# Computed variants of a nanobody against a translation elongation factor-like protein

The target is a translation elongation factor-like protein from Candidatus Ryanbacteria, possibly a single domain of it.

Target sequence: MEEKEIGTVTHYYNRAGVAVIKLADSIHIGDLVKFKKGSGDVEQAVVSLQIDHQNIPSAQRGAEVAMKVSEHVKPGTRITRLA

Starting nanobody sequence: QVQLQESGGGLVQAGGSLRLSCAASGNDFSKYIFGWYRQAPGKERELVASISSKGRAVYADSVKGRFTISRDNAKNTVYLQMNSLKPEDTAVYYCAAARVSRSSGRVSSGRPKYYWGQGTQVTVSS

Here is the predicted structure of the unmutated complex.
């Protein structure tokens, strides 16, 4: 099983629990992702994705998407998808 | 492999509560990420809540603040506590599991394989 880097966190909104991610690869609701943190990787399923405050089922390379995340992630945090 | 069996569904009045359970059998319960999906007639399945192997939860906006996902690794069971139920919550609810493992360095083009329960009906009357 391989991790593929799919993007980087560009912003985090603490009140909303949302990370903004610049995508280097596609992402879909239901994918398993890891945030690569120095304190230990954080794994979650992709439950919510938004562009322009609209829920979307998926997004392509090059998009910036808002994702609900289970804990704080800093700008610069890399994201991988578990296959 | 894991086998999943949901229970706890039923008929409830709007504003009421239900707790769904998902009993998992098979090895390595603690290594799975679990989710609750729901499917109403004529609609696509919707992922409403997920809980990581370490117990961290994420919720869809449609249920945030009303539903709580939890897991009990000693009982190999995942729960969905559903409060303040609305008629729009009427659906078959499915427990799903996907295994999280360390990547070995090869790219897979597939989406993660989910293991599914058979579903439990929740009907919320107005």
């Amino acid at each position: 099983m391989e991790e593929k880097e799919i993007g980087t966190v560009t912003h985090y909104y603490n009140r909303a629990g949302v990370a903004v991610i610049k995508l280097a690869d596609s992402i879909h609701i239901g994918d398993l992702v890891k945030f690569k943190k120095g304190s230990g990787d954080v794994e979650q399923a992709v439950v919510s994705l938004q562009i322009d405050h609209q829920n979307i089922p998926s997004a392509q390379r090059g998009a910036e998407v808002a994702m609900k995340v289970s804990e704080h992630v800093k700008p610069g945090t890399r994201i991988t998808r578990l296959a | 492999q894991v086998q999943l069996q949901e229970s706890g569904g039923g008929l409830v009045q709007a504003g009421g509560s239900l707790r769904l359970s998902c009993a998992a059998s098979g090895n390595d319960f603690s290594k799975y990420i679990f989710g609750w999906y729901r499917q109403a007639p004529g609609k696509e399945r919707e992922l409403v809540a997920s809980i990581s192997s370490k117990g961290r939860a994420v919720y869809a906006d449609s249920v945030k603040g009303r539903f709580t996902i939890s897991r009990d690794n000693a009982k190999n069971t995942v729960y969905l506590q559903m409060n303040s139920l609305k008629p729009e919550d009427t659906a078959v609810y499915y427990c799903a599991a996907a295994r999280v493992s360390r990547s070995s360095g090869r790219v897979s083009s597939g989406r993660p394989k989910y293991y599914w329960g058979q579903g439990t009906q929740v009907t919320v009357s107005s």

All structures here are predicted, and every statement about binding comes from a computational model judging those predicted interfaces, not from a measurement. Residues are numbered sequentially along each chain.

## 1. Val58Ile and Val100Phe

The first candidate carries two mutations in the starting nanobody, which serves as the first template. Val58, in CDR2, rests against target residues Gln44, Val47, Lys68 and Ser70. Val100, in CDR3, touches only Leu82 of the target.

With Val58Ile and Val100Phe together, the binder likely ranks far above the template. Both mutations are carried forward.

Ile58 keeps the contacts of Val58 and adds Val69. Phe100 reaches much further, covering Leu32, Val33, Lys34, Glu43 and Leu82, while the backbone of binder residue Tyr59 gains a hydrogen bond to Lys68. The likely reason is greater hydrophobic contact from two larger side chains, although the pair does not show how much each contributes.

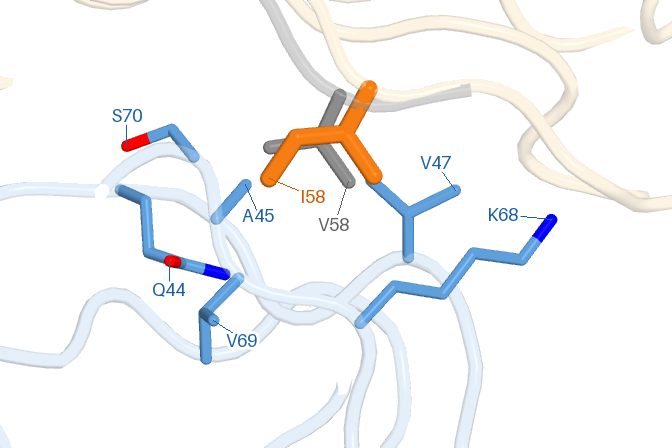
Close-up of Val58Ile, with the old side chain in gray, the new one in orange and target residues Gln44, Ala45, Val47, Lys68, Val69 and Ser70 in blue. These views use one predicted model apiece and draw its polar contacts as dashes; the text follows the consensus of the predictions, so the two can differ.

## 2. Ile33Trp

Ile33 lies in CDR1 and makes contact with Leu32, Glu43 and Gln44 of the target. This candidate replaces it with the much larger, aromatic Trp.

Benchmarked against the template, the Ile33Trp variant is predicted to rank far lower for binding, and the template stays as it is.

The model does not place Trp33 reliably, so its contacts cannot be read with any certainty. A plausible inference is that the space occupied by Ile33 is too small for the bulk of Trp.

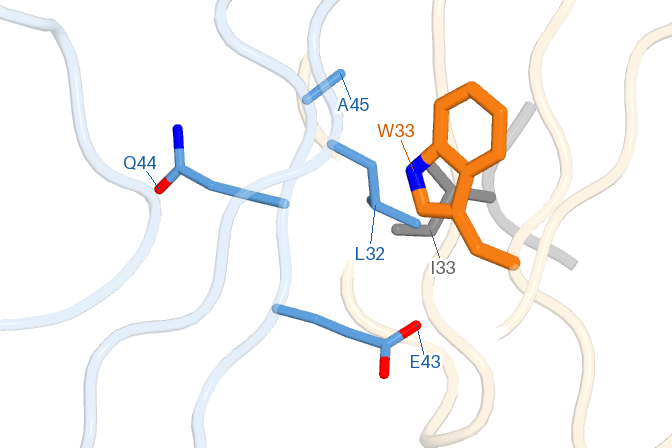
Close-up of Ile33Trp with target residues Leu32, Glu43, Gln44 and Ala45.

## 3. Phe100Val and Tyr114Pro

Two CDR3 mutations are combined here. Phe100 covers Leu32, Val33, Lys34, Glu43 and Leu82 of the target. The side chain of Tyr114 hydrogen-bonds to the backbone of target Gly30 and also lies against that residue.

Phe100Val with Tyr114Pro yields a binder that, compared to the template, is expected to grip the target far less firmly. Neither mutation is kept.

Val100 retains only the contact with Leu82, and Pro114 has no lasting contact with the target. Binder residue Pro112 gains contact with Ala83. The loss of aromatic surface at 100 and of a hydrogen-bonding side chain at 114 probably both matter, but this candidate cannot separate them.

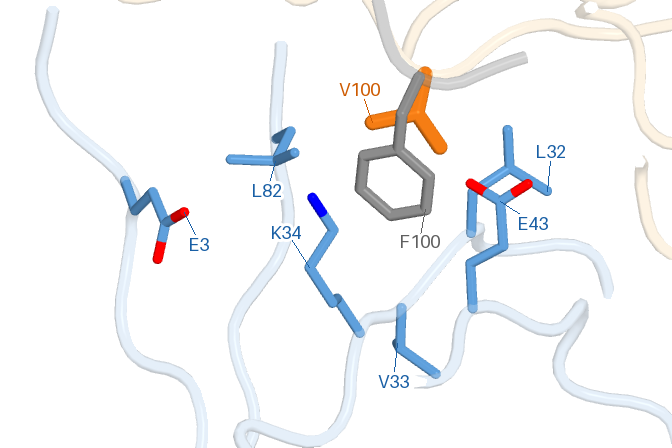
Close-up of Phe100Val with target residues Glu3, Leu32, Val33, Lys34, Glu43 and Leu82.

## 4. Ile33Met

This candidate returns to CDR1 position 33, where Ile touches Leu32, Glu43 and Gln44 of the target. Met is also hydrophobic, but longer and more flexible.

Predicted engagement of the target by the Ile33Met variant wanes severely, and the template is unchanged.

Met33 touches the same three target residues, yet the whole binding pose shifts. Binder residues Tyr37 and Ser50 gain hydrogen bonds to the backbone of Gly30 and Ala45, respectively, and Leu47 exchanges Ile29 for Ala45. Arg56 loses its contact with Ser70, and Ala98 loses Leu32. Hydrophobicity alone therefore seems insufficient at position 33; the compact shape of Ile probably matters too.

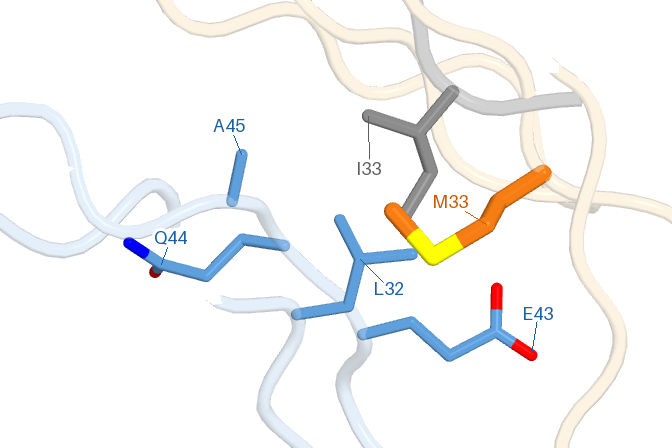
Close-up of Ile33Met with target residues Leu32, Glu43, Gln44 and Ala45.

## 5. Ile58Thr and Tyr114His

The next candidate changes CDR2 and CDR3 at once. Ile58 sits against Gln44, Val47, Lys68, Val69 and Ser70 of the target, while Tyr114 contacts Gly30 and hydrogen-bonds to its backbone.

Following Ile58Thr and Tyr114His, predicted binding to the target is greatly reduced. The template keeps Ile58 and Tyr114.

Neither new side chain is positioned reliably by the model. Thr is smaller and more polar than Ile, so weaker hydrophobic contact at position 58 is a reasonable inference, but the share of the loss due to His114 remains unknown.

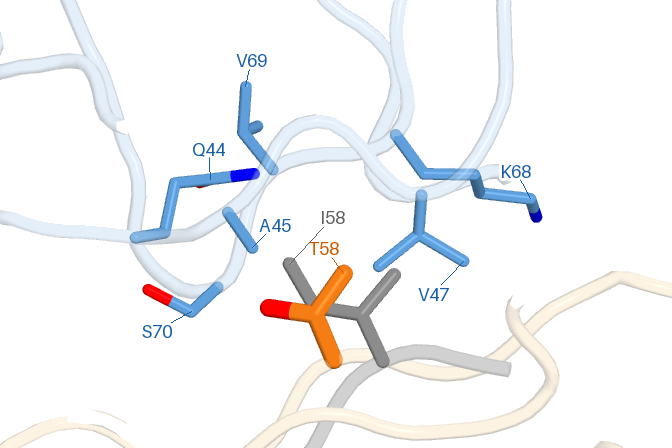
Close-up of Ile58Thr with target residues Gln44, Ala45, Val47, Lys68, Val69 and Ser70.

## 6. Phe100Tyr

Phe100, in CDR3, spans Leu32, Val33, Lys34, Glu43 and Leu82 of the target. Tyr keeps the aromatic ring and adds a hydroxyl group.

Looking at Phe100Tyr, the predicted binding verdict is unfavorable, plainly though not drastically. Phe100 remains in the template.

Tyr100 preserves all five contacts and gains side-chain hydrogen bonds to the backbone of Leu32, Val33 and Lys34. Elsewhere, Pro112 gains contact with Asp31, Arg56 loses contact with Glu71, and the salt bridge between binder Arg111 and target Asp31 disappears. The added polar group may suit this largely hydrophobic contact less well than plain Phe, despite its new hydrogen bonds.

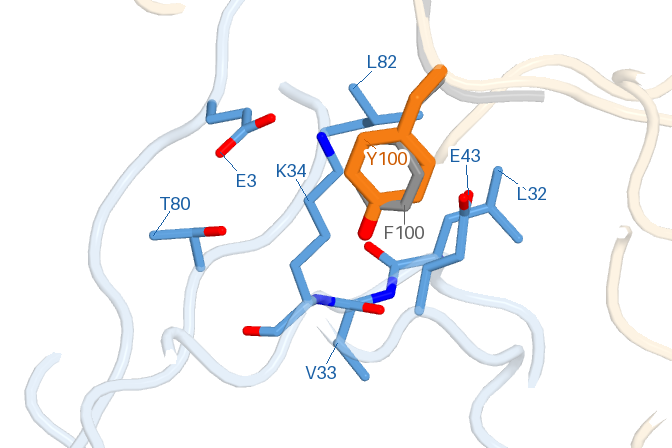
Close-up of Phe100Tyr with target residues Glu3, Leu32, Val33, Lys34, Glu43, Thr80 and Leu82.

## 7. Arg99Tyr

Arg99 precedes Phe100 in CDR3 and only grazes Leu32 and Leu82 of the target. The mutation replaces a positively charged side chain with an uncharged aromatic one.

With Arg99Tyr, the binder likely ranks far below the template, which retains Arg99.

Tyr99 keeps a marginal contact with Leu32 and loses the one with Leu82. So small a change in contacts does not explain so large a predicted loss.

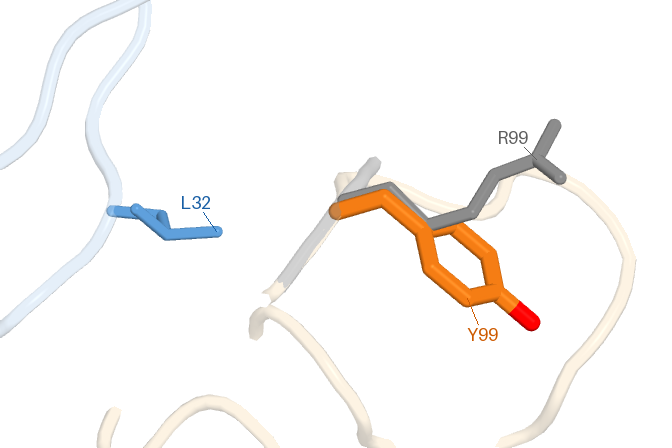
Close-up of Arg99Tyr with target residue Leu32.

## 8. Pro112Leu and Tyr114Thr

Both mutations lie late in CDR3. Pro112 contacts Leu32 and Leu82 of the target, and Tyr114 contacts Gly30 while its side chain hydrogen-bonds to that residue's backbone.

Benchmarked against the template, the Pro112Leu and Tyr114Thr variant is predicted to rank far lower for binding. Both mutations are dropped.

Leu112 touches the same two residues as Pro112. Thr114 keeps no stable contact with the target, and binder Arg111 loses its hydrogen bond to His28. The shorter Thr probably cannot replace Tyr at Gly30, but an effect of Leu112 cannot be excluded.

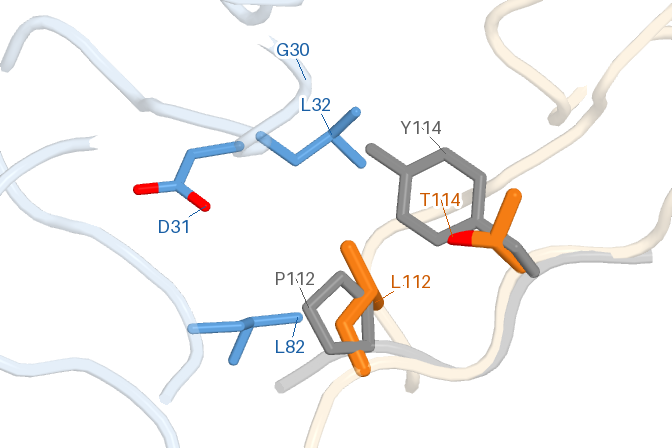
Close-up of Pro112Leu and Tyr114Thr with target residues Gly30, Asp31, Leu32 and Leu82.

## 9. Ser52Tyr

Ser52 is a small CDR2 residue with only a marginal contact to Glu43 of the target. Tyr introduces a large aromatic side chain.

Ser52Tyr yields a binder that, compared to the template, is expected to grip the target far less firmly. Ser52 stays.

The model gives no dependable placement for Tyr52. The likely problem is size, since a bulky ring replaces one of the smallest side chains close to the target.

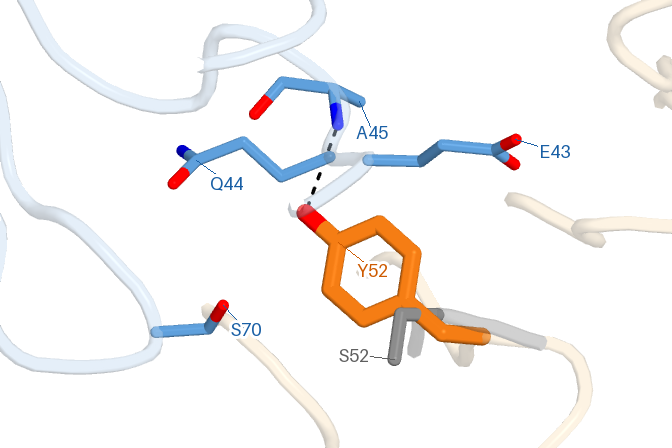
Close-up of Ser52Tyr with target residues Glu43, Gln44, Ala45 and Ser70.

## 10. Ser103Arg

Ser103 belongs to a part of CDR3 that makes no stable contact with the target. Arg is much longer and positively charged.

Predicted engagement of the target by the Ser103Arg variant persists roughly unchanged. The mutation is not adopted.

Arg103 also finds no stable target contact, while binder Arg111 loses its contact with His28. Position 103 probably lies too far from the target for its side chain to matter much.

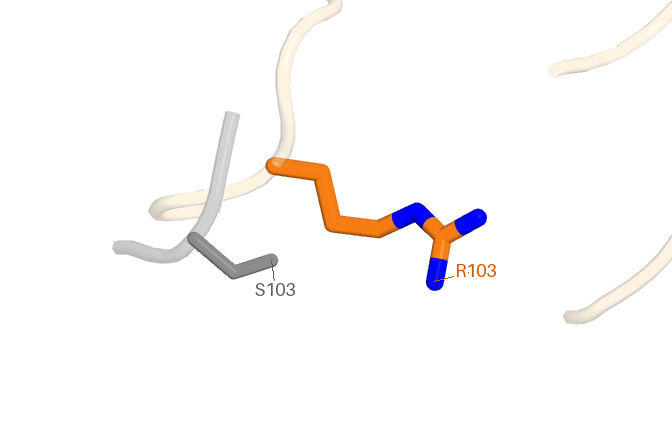
Close-up of Ser103Arg, with no target residue close enough to be drawn.

## 11. Arg56Ser

Arg56, in CDR2, lies against Ser70 and Glu71 of the target and forms a salt bridge with Glu71. Ser is short and uncharged.

Following Arg56Ser, predicted binding to the target is greatly reduced, and Arg56 remains in the template.

Ser56 retains only a slight contact with Ser70. The hydrogen bond from binder Arg111 to His28 is also lost. Removal of the positive charge that pairs with acidic Glu71 is the likely main cause.

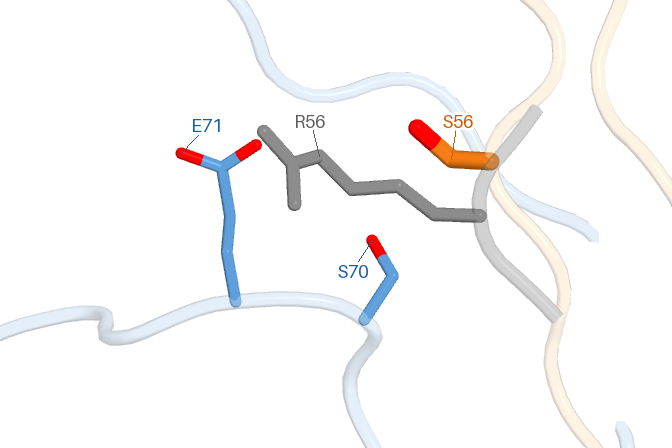
Close-up of Arg56Ser with target residues Ser70 and Glu71.

## 12. Gly110Tyr

Gly110, in CDR3, has no side chain beyond hydrogen; its contribution is a hydrogen bond between its backbone and that of target Ala83. Tyr adds a large aromatic group.

Looking at Gly110Tyr, the predicted binding verdict is unfavorable by a plain margin. Gly110 is retained.

Tyr110 lies against Ala83, but the backbone hydrogen bond is gone. The bulk of the new side chain probably disturbs the close backbone pairing, and the added contact does not compensate.

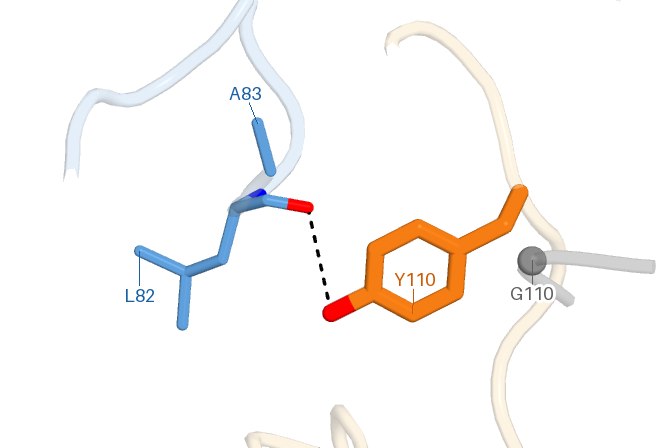
Close-up of Gly110Tyr with target residues Leu82 and Ala83.

## 13. Ser101Asp

Ser101 follows Phe100 in CDR3 and has no stable contact with the target. Asp is slightly larger and negatively charged.

With Ser101Asp, the binder likely ranks above the template, by a plain margin. Asp101 is carried forward.

The new side chain makes only a marginal contact with Leu82, while neighboring Phe100 gains contact with target Arg81. A negative charge may suit the surroundings of basic Arg81, but no direct pairing between Asp101 and Arg81 is seen, so the explanation remains tentative.

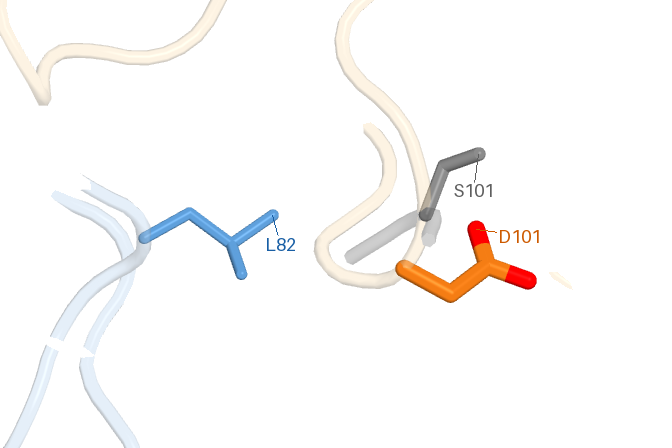
Close-up of Ser101Asp with target residue Leu82.

## 14. Ser50Arg

Ser50, in CDR2, has slight contacts with Ala45 and Val47 of the target. Arg brings both length and positive charge.

Benchmarked against the template, the Ser50Arg variant is predicted to rank far lower for binding. Ser50 is kept.

Arg50 has no reliable predicted position. A long, charged side chain probably fits poorly where a small Ser sits beside Ala45 and Val47.

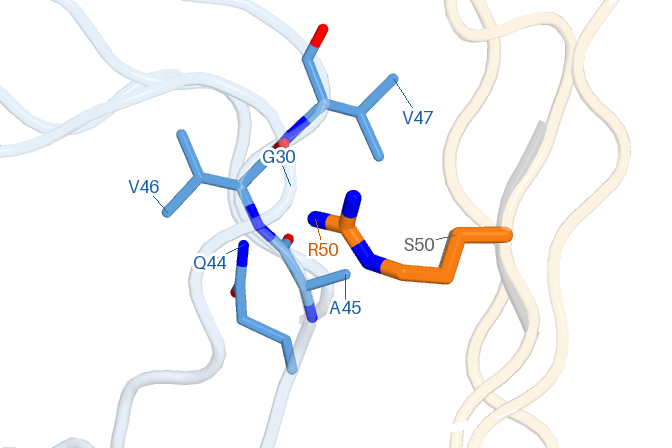
Close-up of Ser50Arg, laid onto the earlier design's pose, with target residues Gly30, Gln44, Ala45, Val46 and Val47.

## 15. Ser52Asn

This candidate revisits CDR2 position 52, where Ser only brushes Glu43 of the target. Asn is modestly larger and carries a polar amide group.

Ser52Asn yields a binder that, compared to the template, is expected to grip the target more firmly, again by a plain margin. Asn52 joins the template.

The side chain of Asn52 hydrogen-bonds to the backbone of Glu43 and also to Ser70. These two polar contacts, gained with little added bulk, are the likely reason.

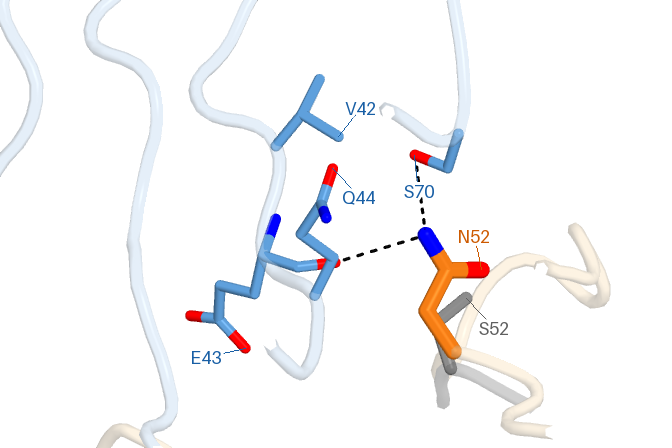
Close-up of Ser52Asn with target residues Val42, Glu43, Gln44 and Ser70.

## 16. Val107Ile

Val107, in CDR3, has a marginal contact with Ala83 of the target. Ile is hydrophobic too, and slightly larger.

Predicted engagement of the target by the Val107Ile variant persists at about the same level. Val107 stays in the template.

Ile107 has no stable target contact, while binder Arg111 gains contact with His28. Position 107 probably contributes little, so a conservative exchange there has little effect.

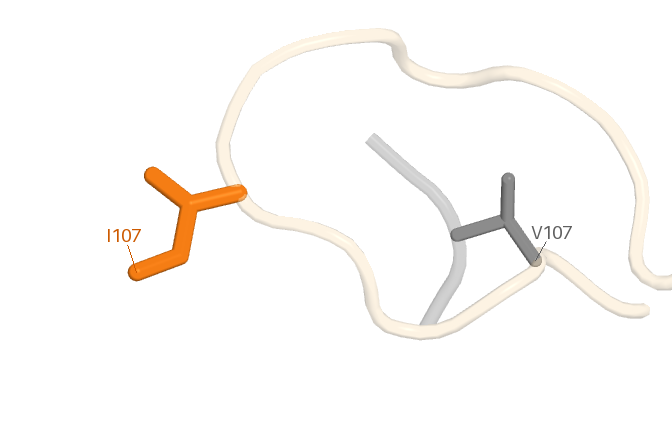
Close-up of Val107Ile, with the old binder laid onto the new pose and no target residue close enough to be drawn.

## 17. Ser50Tyr

The mutation again falls at CDR2 position 50, where Ser lightly touches Ala45 and Val47 of the target. Tyr is large and aromatic.

Following Ser50Tyr, predicted binding to the target is greatly reduced. The template remains unchanged.

Tyr50 contacts Gln44, Ala45 and Val47, and its side chain hydrogen-bonds to the backbone of Ala45. Tyr114 touches Gly30, but Ile33 loses all its contacts with Leu32, Glu43 and Gln44. The bulk of Tyr50 probably displaces Ile33, at a cost greater than its own new contacts repay.

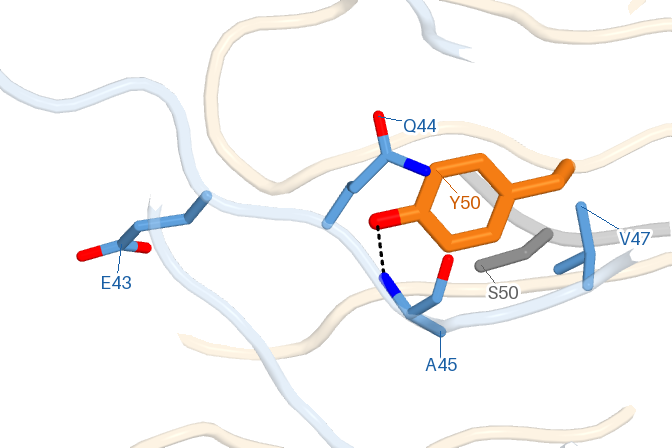
Close-up of Ser50Tyr with target residues Glu43, Gln44, Ala45 and Val47.

## Final design and what the target favors

The overall best design combines Val58Ile, Val100Phe, Ser101Asp and Ser52Asn, and is predicted to bind far better than the starting nanobody.

Final nanobody sequence: QVQLQESGGGLVQAGGSLRLSCAASGNDFSKYIFGWYRQAPGKERELVASINSKGRAIYADSVKGRFTISRDNAKNTVYLQMNSLKPEDTAVYYCAAARFDRSSGRVSSGRPKYYWGQGTQVTVSS

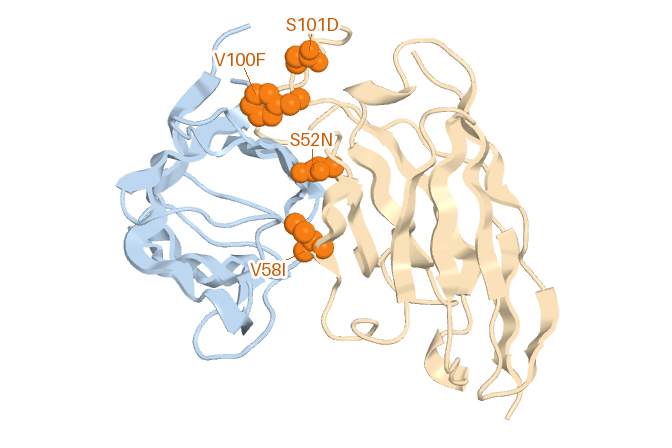
The whole final complex, with the target in pale blue, the binder in pale orange and the side chains that differ from the start as orange spheres.

The predictions favor a hydrophobic core flanked by specific polar contacts. At binder position 33, compact Ile is favored beside Leu32, Glu43 and Gln44; Trp and Met both fare far worse. At 100, Phe is favored across Leu32, Val33, Lys34 and Glu43. Tyr is worse on its own, while the evidence against Val comes only from combined mutations. The same caution applies to Ile58, which appears well suited to the surface around Val47 and Val69.

Around this core, Arg56 is favored opposite acidic Glu71, and Asn52 where it can hydrogen-bond to Glu43 and Ser70. Tyr114 appears useful at Gly30, although its three replacements were all tested alongside other mutations. Asp101 is favored, for reasons the contacts only partly explain, as is Arg99 over Tyr.

Bulk is best avoided at 50 and 52, where large side chains are predicted to be costly, and at Gly110, whose backbone pairs with Ala83. Positions 103 and 107 appear tolerant of the single changes tried. Overall, the predictions reward side chains that fit the existing interface, and new contacts help only when they leave the established ones in place.